The target was Replication factor-A protein 1 N-terminal domain-containing protein, from Rotaria, possibly just one domain of it.

Target sequence: MHDVFISDRFNMSGQRLTTGALLRYLRGNSSEKAILQVVGIKTIDSKTDDPSVSAKRYRLMLSDGKSTFSSCMLGTQMNQLIEMNSLKENSIVRIDRVMVNAIDKQTGRVMLMLYELEVLQSDSERIGDPVALPLTDIINNGNNNTNRSETNDNNQTSTTTGKKNSC

Starting minibinder: NLENEDQMWGAIESIRMAIEEGVPNLADSLEDQVSKIRDEEVRELLQELLEEARGKSPEERLRIFREYYRKFLEIMRARAAQ

Modelled complex:
Amino acid sequence: MHDVFISDRFNMSGQRLTTGALLRYLRGNSSEKAILQVVGIKTIDSKTDDPSVSAKRYRLMLSDGKSTFSSCMLGTQMNQLIEMNSLKENSIVRIDRVMVNAIDKQTGRVMLMLYELEVLQSDSERIGDPVALPLTDIINNGNNNTNRSETNDNNQTSTTTGKKNSC
Amino acid sequence: NLENEDQMWGAIESIRMAIEEGVPNLADSLEDQVSKIRDEEVRELLQELLEEARGKSPEERLRIFREYYRKFLEIMRARAAQ
């Protein structure tokens, strides 16, 4: 057992995940090219009448090393990455283009559409011990009301504490 | 262009996931996203989907979605042939 790197954000090849990026994406910061790990791949059941129509859809669970998020849809132009076994469970990817979409305004549930990514490492061990990202963390800053003073005053336990924000 | 196609695919997949997750009022949650679609034929198709699904049972919403998904794919295939 001679692991010099004991960080919970690196793999054996020295790839480092972009911690916190999932939450930043889900709050609408889509410009960041985050390095993430694919920790699950699921084929979406297509119940159409014509099986020769449209490619399969793939749903991914992504990890930033701290958190996971399971409602990530892979753009069909990248299906060949999975089908040629270049992108698979535990692969390390860089996200180049992503969009957040609401699916339920009452509960605040959202999804990520992955339009462009690059596989940085096809085979990897699991990095860290990430846990599912709480919906409450997403809701508090995920709406289109960005003119607030960057306080977390909706669903957090915090009251207004006199925390200063320089917006 | 890619951004236009991304918005159309994003919208239909958001509707699919909302149906699969049992979201009760699809139009309330998704109409804003659908209204931003620049392609008039796709926008109107998906607006019709949201309206036809209003108040329907889960089984009926899935049946309605499949009908509209087939039409969506026909439009997208026609766009790709251009």

Every structure and binding effect described here was computed rather than measured.

We began with L2R, in the binder's first helix, where leucine only grazed the target's R97. The variant was predicted to be a worse binder than the baseline, our starting design. The arginine formed a salt bridge with target E116 but lay against R97, and repulsion between like charges may have outweighed the gain.

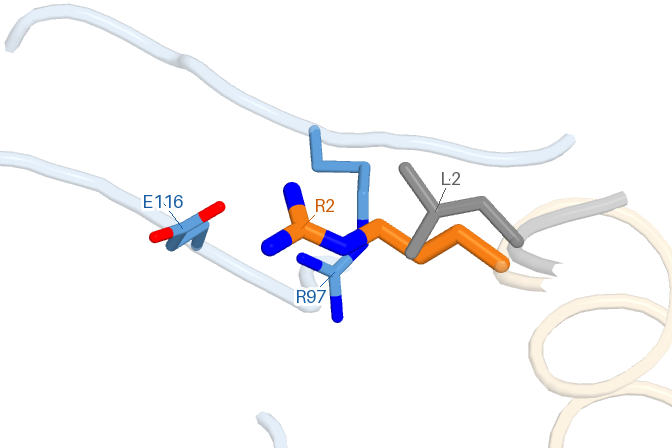
L2R beside target R97 and E116, with the old side chain gray, the new one orange and target residues blue. Here and below, any dashes link polar atoms that lie close in one sampled model; only those that persist from model to model count as bonds in the text.

The next trial combined E21N, V23D and D28E. Binder E21 had salt bridges to target R59 and R109, loop residue V23 rested on target D104, and D28 brushed target K105. Together, the mutations produced a large predicted loss in binding. No reliable pose emerged. Removing salt bridges and placing an acid beside D104 were both plausible causes.

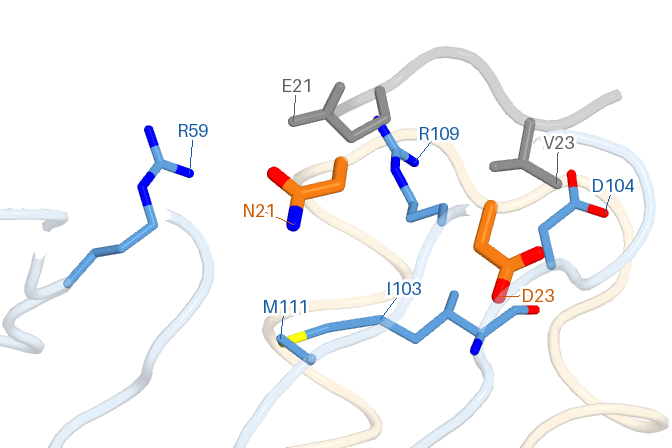
E21N and V23D near target R59, D104 and R109.

Then came M17F, in helix 1, where methionine nestled against the target's R59, S71, M73, I103 and M111. With this mutation, the binder was expected to bind about as before. The ring kept those contacts except M73, suggesting that it fitted without adding anything. The baseline stayed.

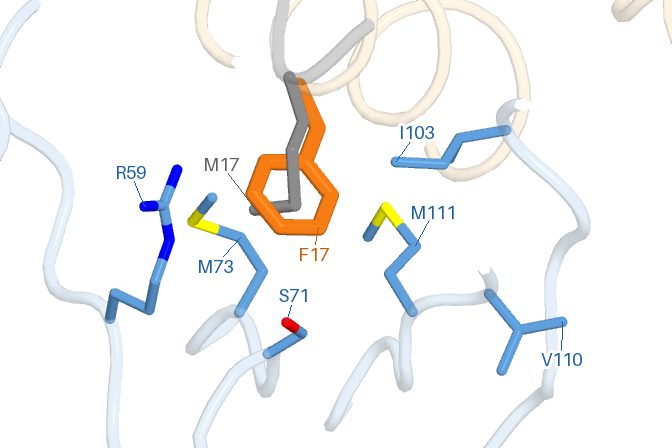
M17F among target R59, S71, M73, I103 and M111.

In helix 2, L30H replaced a leucine that scarcely reached the target's A102 and I103. It came out ahead of the baseline in the prediction and was carried forward. Histidine lay against I103 and hydrogen-bonded to its backbone, something a leucine side chain cannot do. That probably compensated for losses elsewhere, including binder Q33's hydrogen bond to target N101.

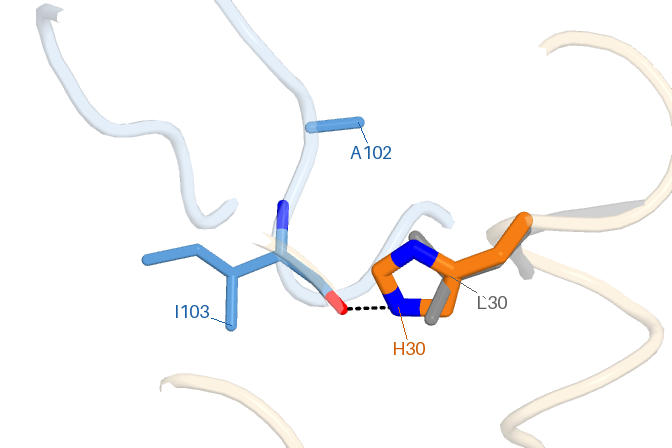
L30H beside target A102 and I103.

D6E lengthened a helix 1 residue that formed a salt bridge with target R97 and met Y115 through packing and a backbone hydrogen bond. The variant was modelled as a better binder and became the baseline. Glutamate kept these interactions and also leaned on R97, while binder Y69 gained contact with target S46 and T48. The benefit may have come from an overall shift in fit as much as from side-chain length.

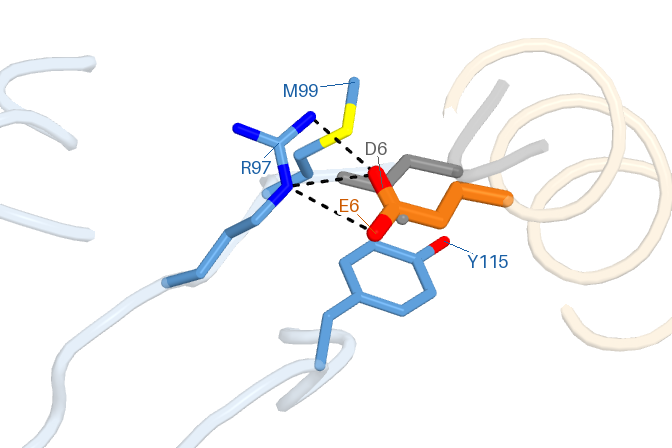
D6E with target R97, M99 and Y115.

We next saw E13L, A18L and R70F together. Binder E13 paired with target R57 and touched M113, A18 sat against target I103, and R70, in helix 4, lay along a target loop with a salt bridge to D49. The set caused a steep drop in computed binding. There was no trustworthy pose. Trading salt bridges for hydrophobic groups was a likely cost, though no mutation could be singled out.

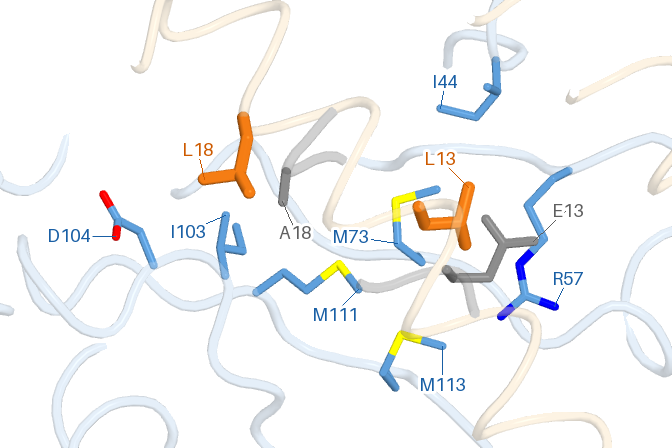
E13L and A18L near target R57, I103 and M113.

M17F returned on the updated baseline, where methionine touched the target's S71, M73, I103 and M111. This time the binder was predicted to hold the target more loosely. Phenylalanine reached R59 and again lost M73. Flexible methionine may have adapted more easily, but the contacts did not explain why the two backgrounds responded differently.

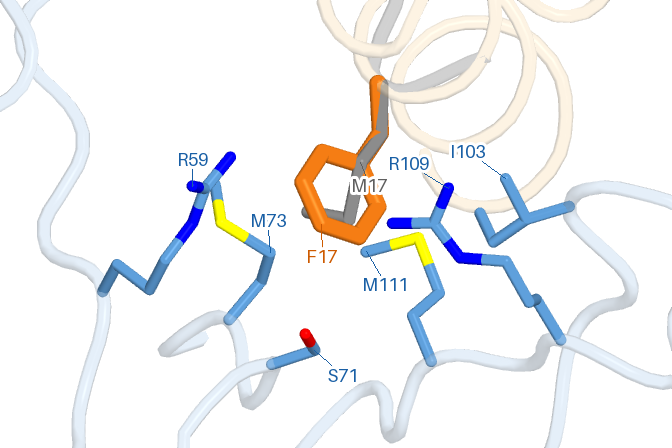
M17F among target R59, S71, M73, I103 and M111.

A18E, V23S and H30F changed the binder residues facing target I103 and D104: A18 and H30 touched the first, and V23 the second. The prediction put this variant far behind the baseline. It had no dependable pose. Phenylalanine could not supply histidine's hydrogen bond, and the other mutations put polar groups where nonpolar ones had packed, so any of them might have contributed.

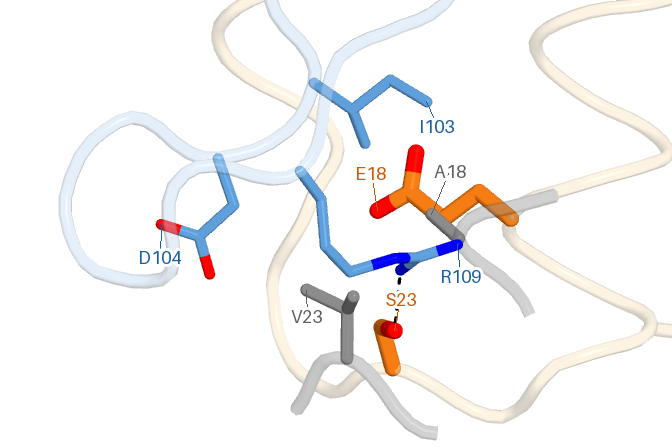
A18E and V23S near target I103, D104 and R109.

R16Q altered a helix 1 arginine that lay against target S46 and hydrogen-bonded to it. The variant was computed to be a much worse binder. Glutamine hardly reached S46, and binder H30 lost its hydrogen bond to target I103. Arginine's length and charge may therefore have helped seat the whole binder.

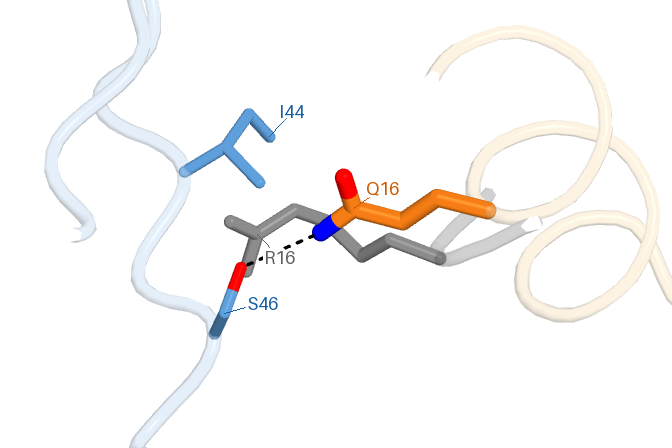
R16Q beside target I44 and S46.

In helix 4, E74S shortened a residue that only skimmed target V53. It produced a predicted loss in binding. Serine made no lasting contact, and binder R66, Y69 and R70 lost interactions with target T48 and D49. The effect was probably indirect, perhaps because serine supports a helix less well than glutamate.

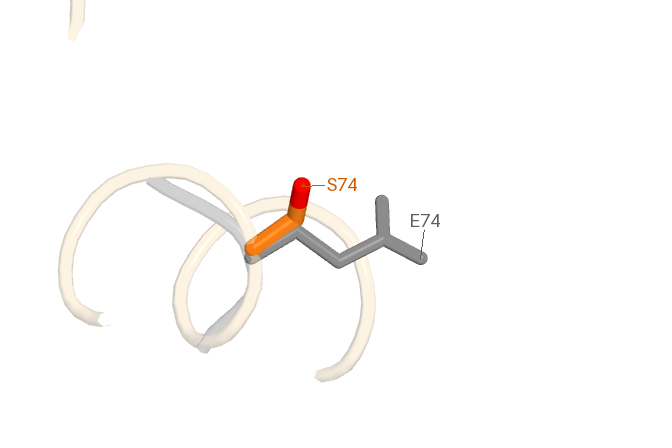
E74S, with no target residue near enough to be drawn.

R16N, S29Y and Y69A followed. Binder R16 hydrogen-bonded to target S46, S29 touched target D104 and bonded to the backbone of K105, and Y69 covered target S46, T48 and A55. With all three, the binder was expected to bind far more weakly. No credible pose was found. Losing arginine echoed R16Q, although crowding at position 29 or a gap at 69 could also have mattered.

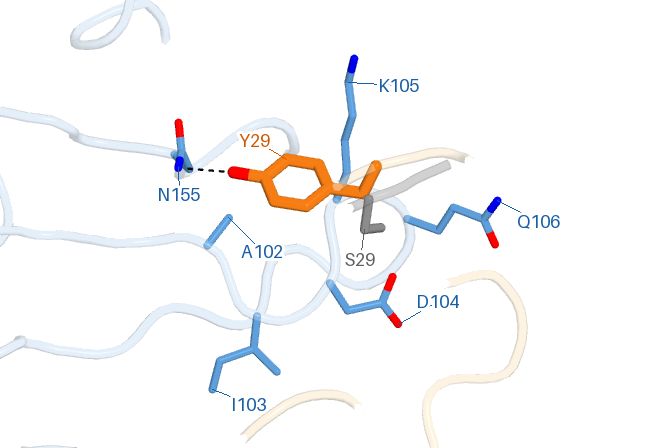
S29Y near target D104, K105 and Q106.

Another trial joined R16E, R66M and E67F. All three original residues faced one target loop: R16 bonded to S46, R66 touched T48 and shared a backbone hydrogen bond with D49, and E67 grazed D49. The variant fell far behind the baseline in the modelling. Its placement was uncertain, but removing positive charges near the target's acidic D49 and D50 seemed a likely liability.

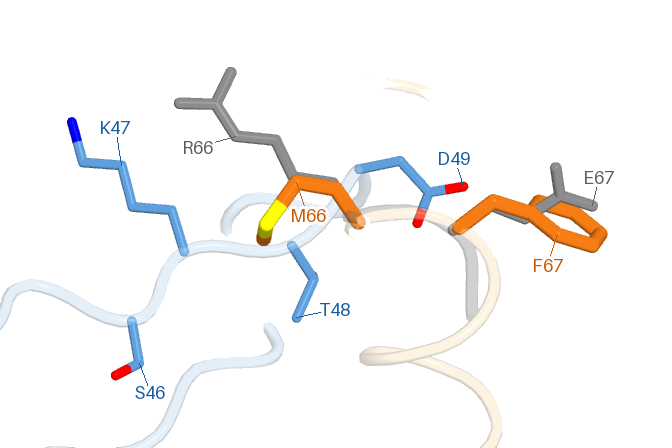
R66M and E67F near target S46, K47, T48 and D49.

V23I enlarged the binder's loop valine, which rested on target D104. The variant was predicted to be about as good a binder as the baseline, which stayed. Isoleucine kept the same contact, so its extra carbon apparently found little to do.

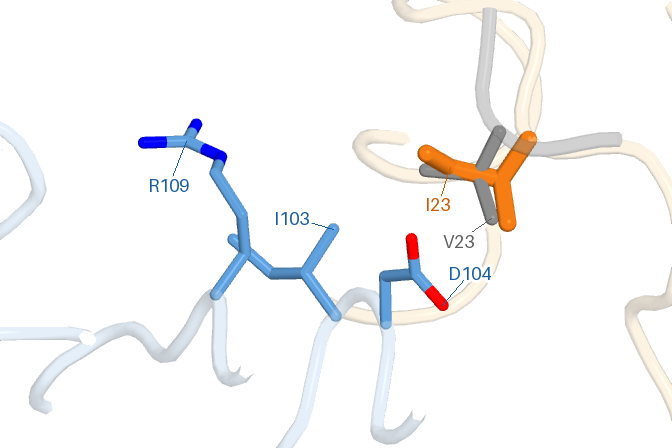
V23I beside target I103, D104 and R109.

E6D, S14A and L73T came as a set. Binder E6 engaged target R97 and Y115, S14 lightly touched target N101, A102 and M111, and L73 lay on target V53, S54 and A55. The combination produced a predicted gain in binding and was adopted. Aspartate kept the R97 salt bridge and added M99, alanine's contacts stayed light, and threonine only brushed V53. Meanwhile, binder R16 exchanged its S46 hydrogen bond for a salt bridge with target D49. That rearrangement may have helped, but no single mutation could take the credit, particularly as D6E alone had earlier been favored.

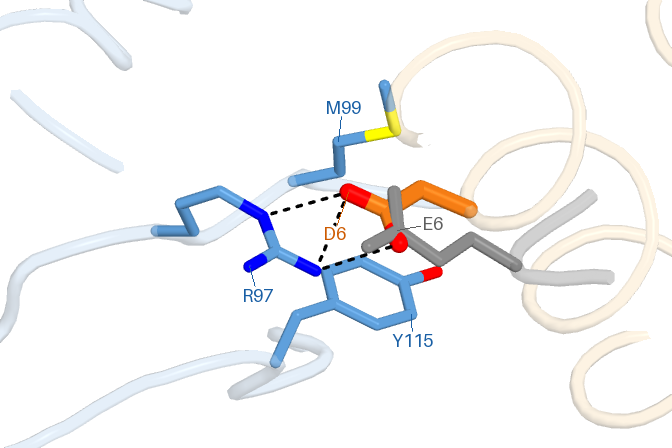
E6D with target R97, M99 and Y115.

F65I replaced a helix 4 ring that lay against target T48. The prediction placed it roughly level with the baseline, and it was not kept. Isoleucine also touched T48, suggesting that this contact did not require an aromatic group.

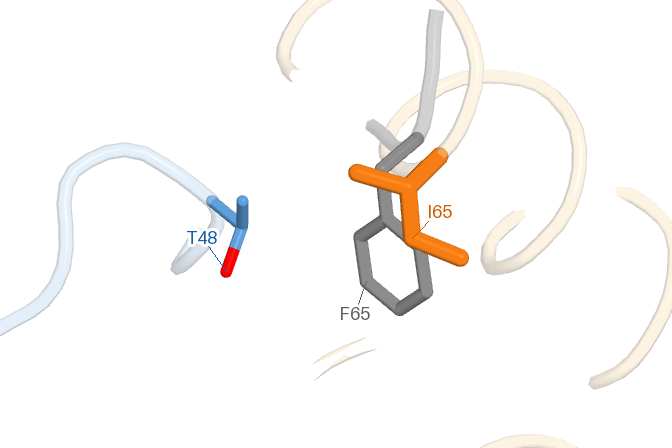
F65I beside target T48.

The best design overall carried S14A, L30H and L73T, with position 6 back at aspartate. It was predicted to bind far better than the start, with a confidently modelled interface.

Final sequence: NLENEDQMWGAIEAIRMAIEEGVPNLADSHEDQVSKIRDEEVRELLQELLEEARGKSPEERLRIFREYYRKFTEIMRARAAQ

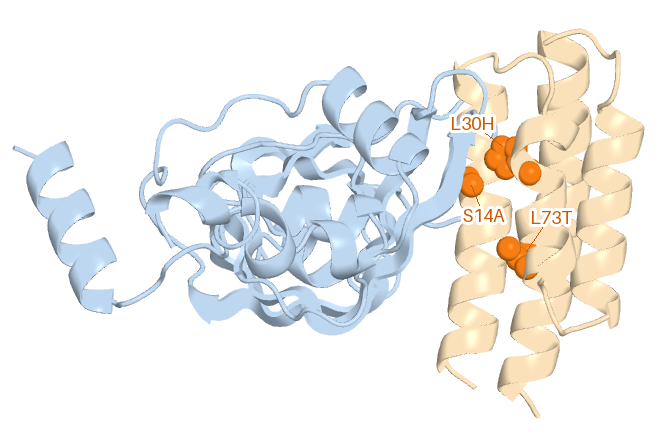
The final complex, with the target pale blue, the binder pale orange and side chains that differ from the start as orange spheres.

So what did this target want? The predictions favored an acid of either length at binder position 6, facing target R97, and designs that kept binder E13, E20 and E21 opposite the target's R57 and R109. They favored arginine at binder position 16 for the target's S46 to D49 loop, methionine at 17 against target M73 and I103, and histidine at 30 for the I103 backbone. Valine or isoleucine served at binder position 23, and phenylalanine or isoleucine at 65.

The predictions argued against a positive charge beside target R97, against replacing binder R16, and against serine at binder position 74. Combinations that stripped out salt bridges or hydrogen bonds also fared poorly, although their individual mutations could not be judged separately.